Engineer: The target is a DUF2059 domain-containing protein from Novosphingobium, possibly just one domain of it.

Target sequence: MQRTPGLLDTIVNAVSMKLDQVLTALIPSLESNAAASYAAKMSPAELQAAITFYSGPVGRKLVTATPSVVMGDDVRKILSSAELAEFAAFSQSSAGQKMGALRPQQTNDMRMAVNHALEAAEPQIDAAAKSAGQAYIRAHQPKNH

Starting binder, a 63-residue minibinder: ISKKSQAATREFVQAKSRLREVSGSGDKDELDRAKAWLATATSQLSDSLFEDLLTMRARKGGA

Structure prediction before any mutation:
Amino acid sequence: MQRTPGLLDTIVNAVSMKLDQVLTALIPSLESNAAASYAAKMSPAELQAAITFYSGPVGRKLVTATPSVVMGDDVRKILSSAELAEFAAFSQSSAGQKMGALRPQQTNDMRMAVNHALEAAEPQIDAAAKSAGQAYIRAHQPKNH
Amino acid sequence: ISKKSQAATREFVQAKSRLREVSGSGDKDELDRAKAWLATATSQLSDSLFEDLLTMRARKGGA
């Protein structure tokens, strides 16, 4: 696979790097929007209970597994019976119920933000592709016949 | 970004290139197919980037 990179590979690498930058730039605003959403619906005590749970070992497992669970995987695959009981107890608390009610909207907001950012970045994606492609062609173009 | 997103990016780049190629041809059927391919590739790329975003947040400790 690692012979000489071709034109397509060069362009794909440049676009991939640009997309990584786009995703990285989204994170601060998404964190701020999520915090505002929780603060609007949850008391300080409820917020502290959520922080305590998600800082603990079960909560940290759930945070790490979030991509899989959001994409539809069963949380029972990643937690033991004891861990599931702890998660169930948190989910029954007022903090857990409020976070559960907000989760679908939070997930949708992130999906829309990614979609929007991809669309908004089109000129920069096109420029990165063009620049990389032109540099590759210039480097591999015969000058004299 | 993830390997899945790199693969989706490759298809996205190819679909954009095909659309540019056929836009000058005047062939309506090929233009429609190229647009459909790009729409599919864009949707798949958006999905994989969303997964990457969730992973990036989880690695930062997910406050």
């Amino acid at each position: 696979m690692q012979r000489t990179p071709g034109l397509l590979d060069t362009i794909v690498n440049a676009v991939s790097m640009k997309l990584d930058q786009v995703l990285t730039a989204l994170i601060p605003s998404l964190e701020s929007n999520a915090a505002a959403s929780y603060a609007a619906k949850m008391s300080p005590a409820e917020l502290q209970a959520a922080i305590t749970f998600y800082s603990g070992p079960v909560g940290r497992k759930l945070v790490t597994a979030t991509p899989s669970v959001v994409m539809g995987d069963d949380v029972r695959k990643i937690l033991s019976s004891a861990e599931l009981a702890e998660f169930a107890a948190f989910s029954q608390s007022s903090a857990g119920q409020k976070m559960g009610a907000l989760r679908p909207q939070q997930t949708n907001d992130m999906r829309m933000a990614v979609n929007h950012a991809l669309e908004a970045a089109e000129p920069q994606i096109d420029a990165a592709a063009k620049s990389a492609g032109q540099a590759y062609i210039r480097a591999h173009q015969p000058k004299n016949h | 970004i993830s390997k899945k997103s790199q693969a989706a990016t490759r298809e996205f780049v190819q679909a954009k290139s095909r659309l540019r190629e056929v836009s000058g041809s005047g062939d309506k059927d090929e233009l429609d197919r190229a647009k459909a391919w790009l729409a599919t590739a864009t949707s798949q790329l958006s999905d994989s980037l969303f997964e990457d975003l969730l992973t990036m947040r989880a690695r930062k400790g997910g406050a």

What is the site like?

Analyst: It is mostly helical and hydrophobic, with charged residues such as the target's Asp9, Arg111 and Glu122 alongside. Two binder helices lie against it. Every structure and binding outcome here is computed, not measured.

Engineer: Could L49Y, F50Q and M56I boost binding?

Analyst: No, they are predicted to reduce it sharply. Tyr49 adds a hydrogen bond to target Asp20, but Gln50 loses the phenylalanine's packing on target Val70 and Met71, and Ile56 leaves target Leu23 and Thr24. The lost packing probably outweighs the new bond.

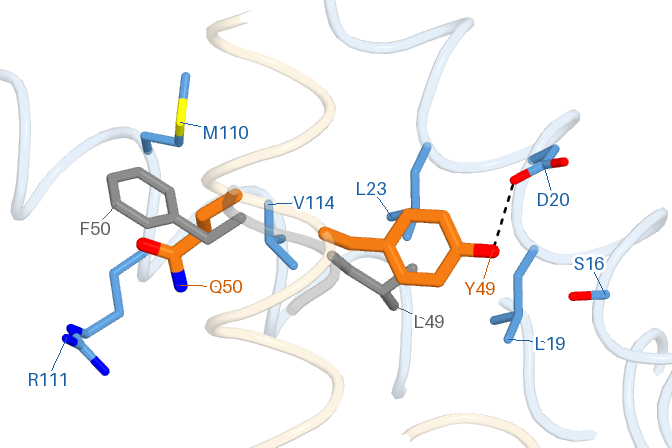
F50Q and L49Y near target Asp20, Met110 and Arg111, with old side chains gray, new ones orange and target residues blue. Dashes in these pictures mark polar contacts in a single prediction; the description keeps to bonds found in a majority of the models.

Engineer: Suppose R20L, L45Y and F50M were present. Would this be a poorer binder?

Analyst: Yes, a far poorer one, by prediction. Met50 is hydrophobic yet also misses target Val70 and Met71, so shape may matter. Tyr45 loses target Leu118, while binder position 20 makes no steady contact either way.

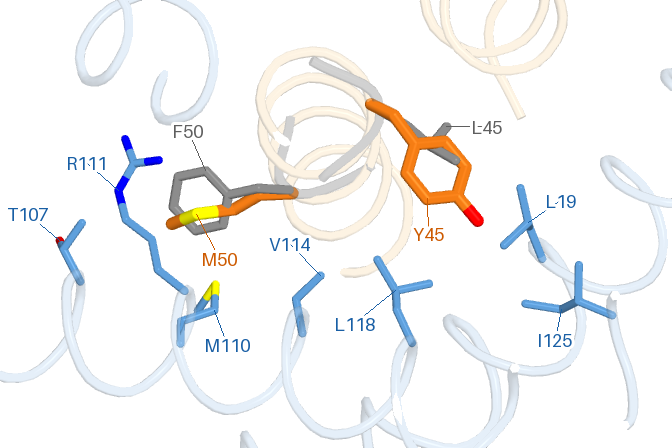
F50M and L45Y near target Leu19, Met110 and Leu118.

Engineer: What do Q14T, L53Y and A58M do?

Analyst: They impair predicted binding. Thr14 only grazes target Leu8, and Tyr53 trades target Val114 for Met110. Met58 reaches target Val70, but the binder's Phe50 loses it and Leu49 leaves target Leu19 and Leu23, suggesting the larger residues unsettle the helix.

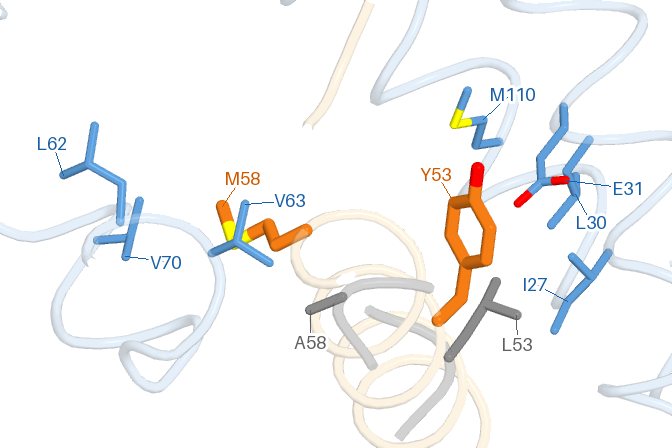
L53Y and A58M near target Ile27, Leu30 and Val63.

Engineer: With F12L, R20M and F50E, would binding get stronger?

Analyst: No, it is expected to weaken. Glu50 forms a salt bridge with target Arg111, but the binder's Asp47 loses its own, and the packing on target Val70 and Met71 goes. Leu12 and Met20 have no lasting target contact.

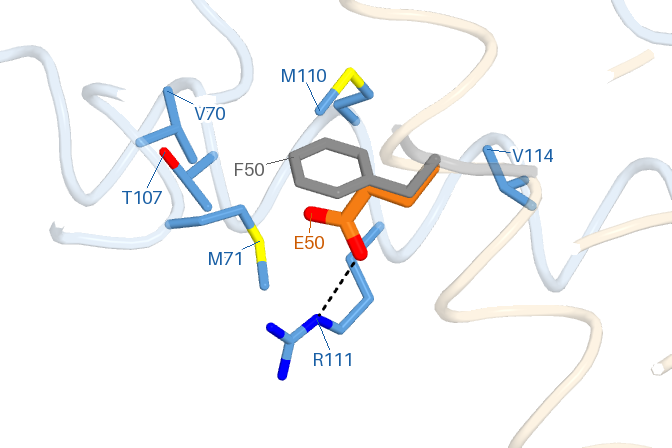
F50E near target Val70, Met71 and Arg111.

Engineer: How does the mutant with F50L and T55D compare with the template, our best design so far?

Analyst: Its predicted affinity falls short. Asp55 settles against target Pro67, but Leu50, smaller than phenylalanine, cannot reach target Val70 or Met71. The binder's Glu51 and Leu54 also lose their contacts with that patch.

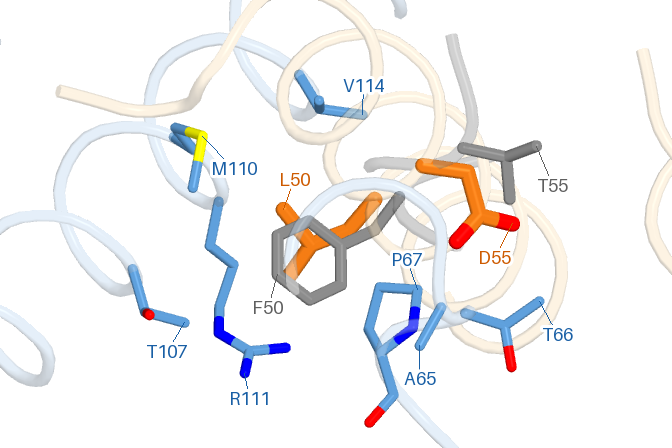
F50L and T55D near target Pro67, Met110 and Arg111.

Engineer: Could V13G, D52W and A58I improve binding?

Analyst: No, predicted binding drops steeply, and no reliable bound arrangement emerges. Glycine removes the side chain that sat on target Ile11, Val12 and Val15, and tends to destabilize helices. That is plausible as a cause, but the added bulk at binder positions 52 and 58 may contribute.

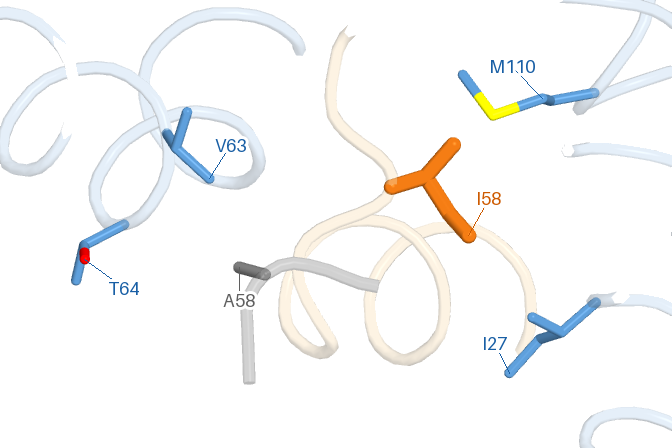
A58I, laid onto the template's pose, near target Val63 and Thr64.

Engineer: Suppose the binder had I1W, T9Y and E51Y. Would it be poorer?

Analyst: Yes, much poorer in the model, again with an uncertain placement. The original residues touch target Ser16 and Asp20, Val12 to Leu19, and Met71 respectively. Large rings may not fit, especially at the closely packed Thr9.

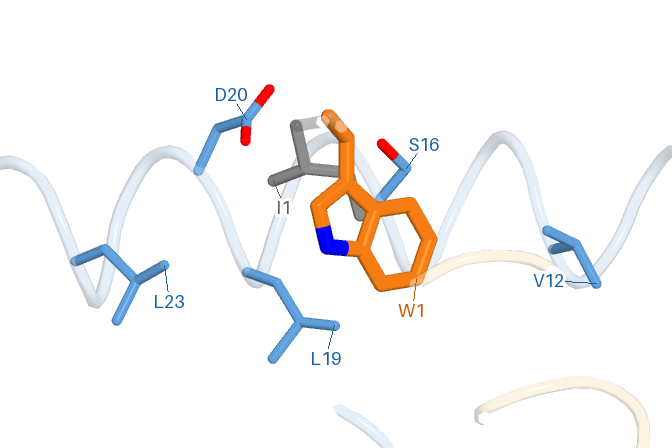
I1W near target Ser16, Leu19 and Asp20.

Engineer: Explain the effect of R10K and F50R.

Analyst: They lower computed binding. Lys10 keeps the packing on target Leu8 and Val12 but loses the salt bridge to Asp9. Arg50 gives up target Val70 and Met71 and puts a positive charge beside target Arg111, which probably repels it.

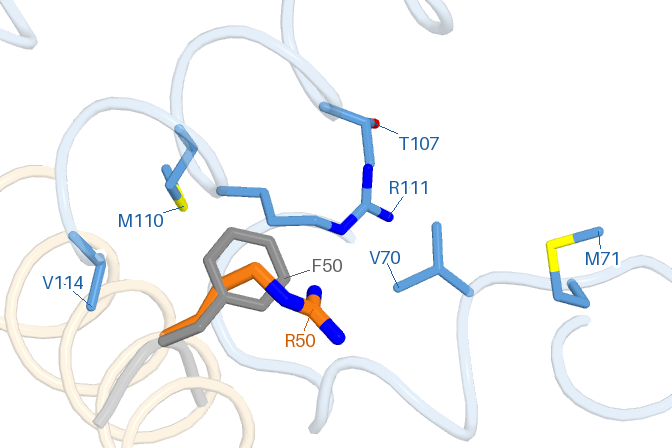
F50R near target Met71, Met110 and Arg111.

Engineer: If it carried F50Y, L53F and L54T, would binding strengthen?

Analyst: No, it is predicted to weaken greatly. Even Tyr50, just a hydroxyl larger, loses target Val70 and Met71. Phe53 shifts from target Val114 to Met110, and small, polar Thr54 gives up target Val70 and Met110, only brushing Pro67.

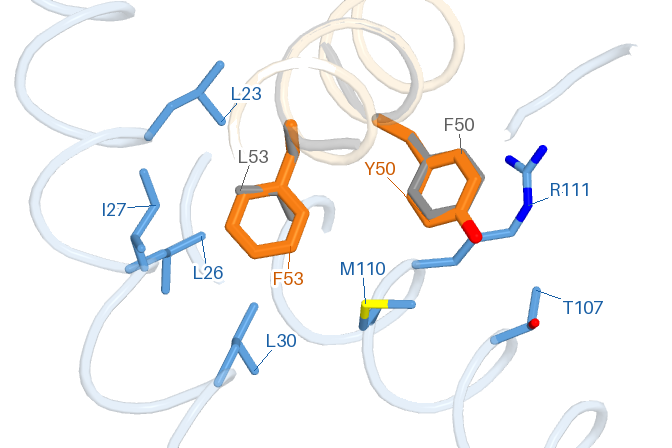
F50Y and L53F near target Ile27, Leu30 and Met110.

Engineer: How does the mutant with Q6V, R57M and K60R compare?

Analyst: It outperforms the template in predicted affinity and replaces it. Met57 keeps target Met110 and adds Ile27 and Leu30, a hydrophobic surface that should suit it better than arginine. Unlike the lysine, Arg60 engages the target, packing on Ile27 and pairing with Glu31. Val6 remains marginal, though the credit cannot be divided.

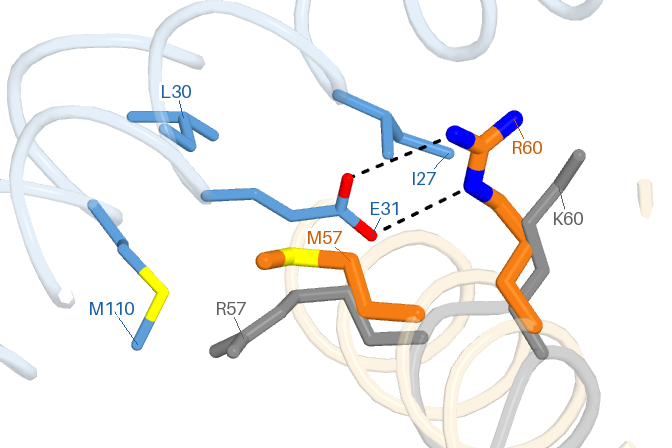
R57M and K60R near target Ile27, Leu30 and Glu31.

Engineer: Could V13L and A58I boost binding?

Analyst: No, predicted binding stays about level, so the template stands. Leu13 loses target Ile11, while Ile58 packs on target Val63, Thr64 and Pro67, where alanine has little contact. The two may offset each other.

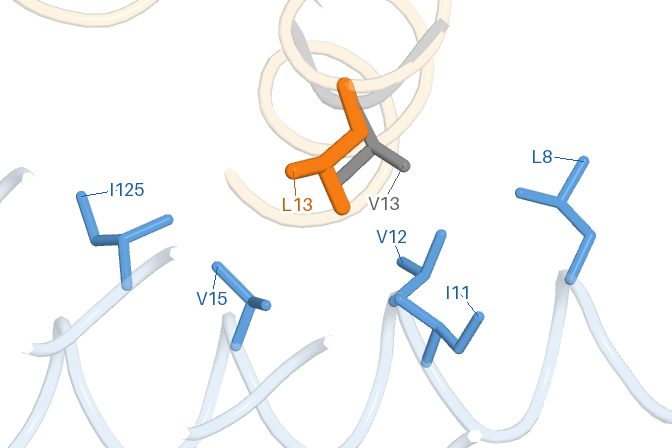
V13L near target Ile11, Val12 and Val15.

Engineer: Suppose R20E and D52S were present. Would binding suffer?

Analyst: No, it is modelled as about as good, and neither is kept. Binder position 20 stays clear of the target and position 52 only skims target Leu23, which probably explains why their charges matter little.

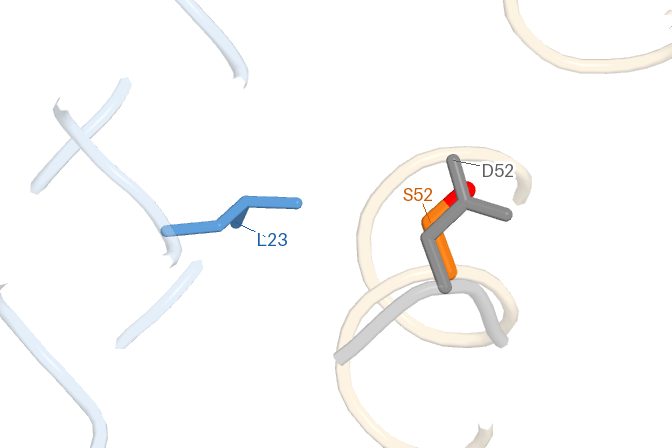
D52S near target Leu23.

Engineer: What do V13Q, A58E and R60Q do?

Analyst: They impair modelled binding. Gln13 loses target Val12, and neutral Gln60 forfeits the salt bridge to target Glu31. Glu58 hydrogen-bonds to the backbone of target Thr64 and Ala65, but the binder's Phe50 comes off target Val70 and Met71.

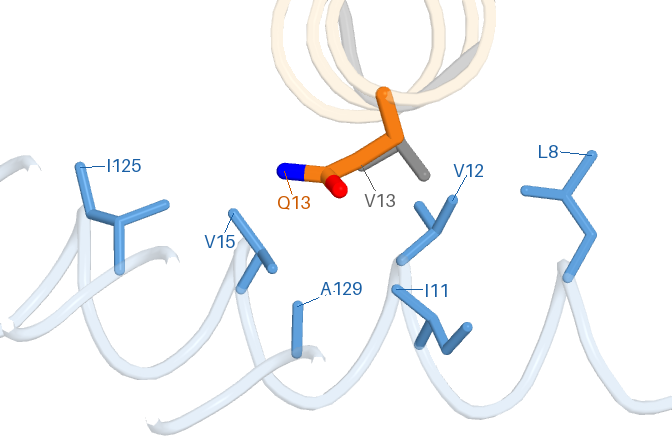
V13Q near target Ile11, Val12 and Val15.

Engineer: With Q14N, M57R and A58L, would binding get stronger?

Analyst: No, the prediction is weaker binding. Asn14 still rests on target Leu8, and Leu58 finds no steady partner. The restored Arg57 abandons target Ile27 and Leu30 and hardly meets Met110, consistent with methionine suiting that spot.

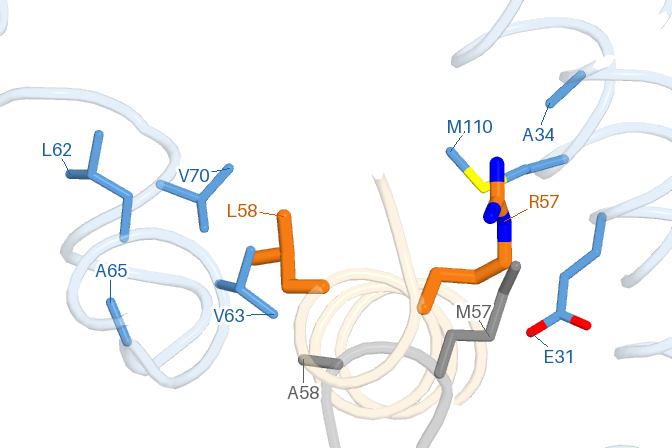
M57R and A58L near target Glu31, Val63 and Met110.

Engineer: How does the mutant with I1T and A63L rank?

Analyst: It beats the template in predicted affinity, and both substitutions carry forward. Thr1 stays on target Asp20 but loses Ser16 and a backbone hydrogen bond, while Leu63 just grazes target Tyr38. These contacts do not explain the gain.

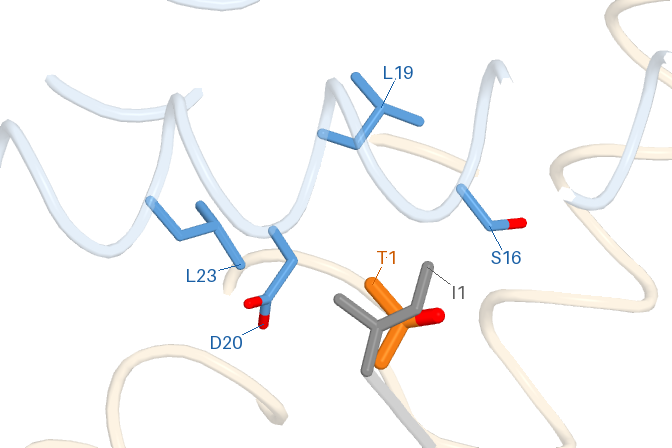
I1T near target Ser16 and Asp20.

Engineer: Could R10L, L49N and E51R improve binding?

Analyst: No, they are expected to cut it severely. Leu10 cannot form the salt bridge to target Asp9 and moves to Ile11 and Val15. Polar Asn49 leaves target Leu19 and Leu23 for Leu118, while Arg51 keeps target Met71. Both binder helices thus lose established contacts.

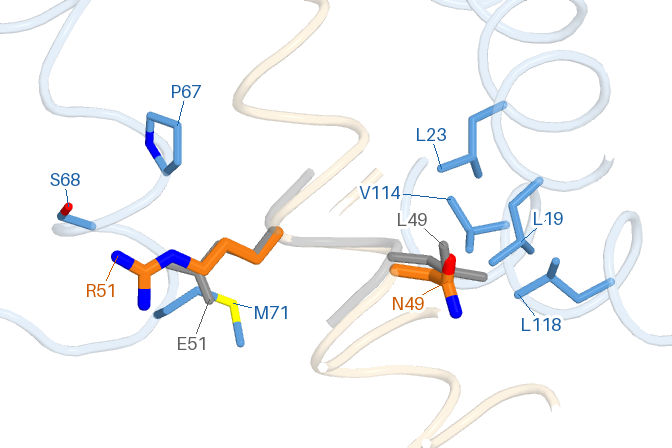
L49N and E51R near target Leu19, Leu23 and Met71.

Engineer: Suppose it had L54I and A58M. Would it be a poorer binder?

Analyst: Yes, the model rates it poorer. Met58 stays on target Val63 without gaining partners. Ile54, branched closer to the backbone than leucine, loses target Val70, as does the binder's Phe50. Hydrophobicity alone seems insufficient here.

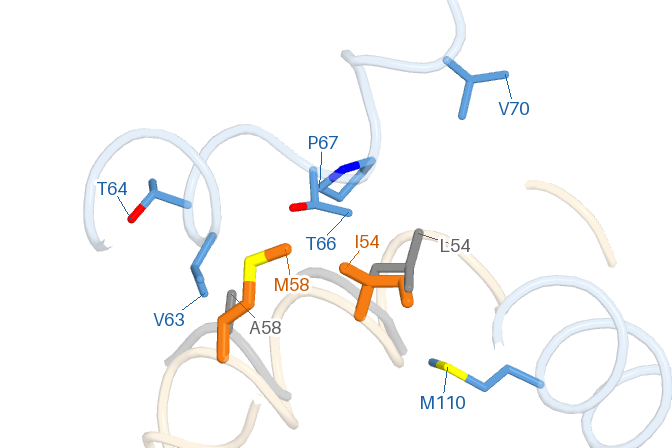
L54I and A58M near target Val63, Pro67 and Val70.

Engineer: Explain what L45Q, L49K and F50D do.

Analyst: They badly impair predicted binding, leaving no trustworthy pose. The original side chains cover target Leu19, Leu23, Val70, Met71 and Leu118, and burying polar or charged groups there is probably costly.

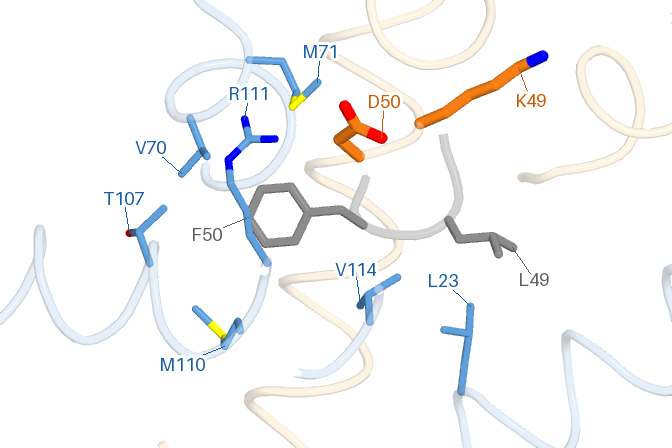
F50D and L49K, laid onto the template's pose, near target Leu23, Met71 and Arg111.

Engineer: If it carried T1I, V6Y and S46A, would binding strengthen?

Analyst: No, it is computed to weaken. Ile1 regains its backbone hydrogen bond to target Asp20, and Tyr6 forms one with target Asn13, but Ala46 lacks the hydroxyl that bonded to target Asn115. That loss may matter, as may undoing I1T.

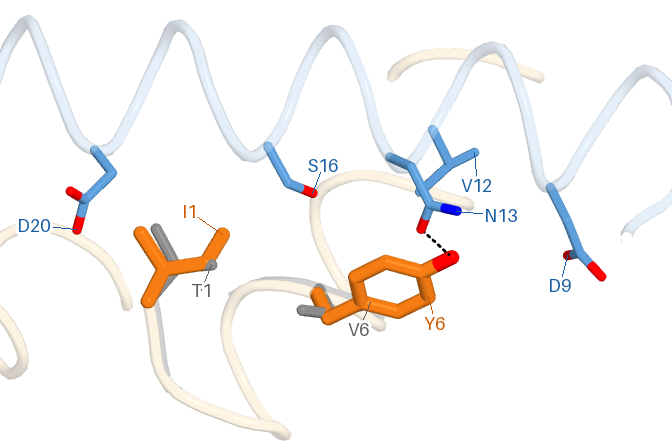
V6Y and T1I near target Asn13, Ser16 and Asp20.

Engineer: Which design is best overall?

Analyst: The one carrying I1T, Q6V, R57M, K60R and A63L. Its predicted binding is far better than the start's, with a confidently modelled interface.

Final sequence: TSKKSVAATREFVQAKSRLREVSGSGDKDELDRAKAWLATATSQLSDSLFEDLLTMMARRGGL

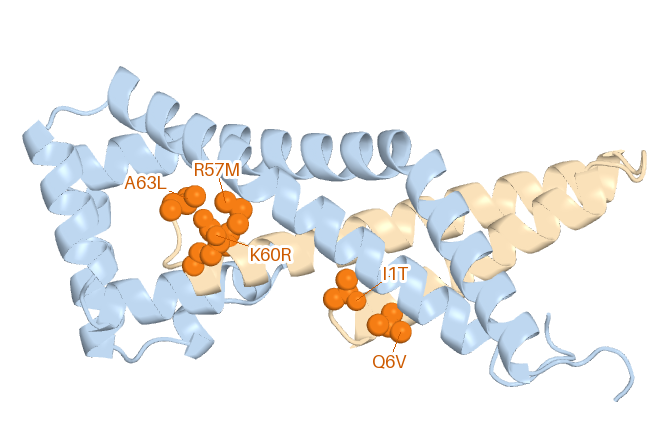
The final complex, with the target pale blue, the binder pale orange and changed side chains as orange spheres.

Engineer: What does this target want from a binder?

Analyst: The predictions favor a closely fitted hydrophobic face on the second helix. Phe50 spans target Val70, Met71, Met110 and Arg111, supported by leucines at binder positions 45, 49, 53 and 54 and methionines at 56 and 57. On the first helix, compact Thr9 and Val13 cover target Val12 and Val15.

Around that core, the favored design pairs its Arg10 with target Asp9, Lys16 with Glu122 and Asp126, Ser46 with Asn115, Asp47 with Arg111, and Arg60 with Glu31. Binder positions 20 and 52 appear to tolerate charge changes.

Substitutions come in groups, so single effects are inferred. Still, the predictions argue against replacing Phe50, putting rings at binder positions 45, 49 or 53, or giving up core packing for polar contacts.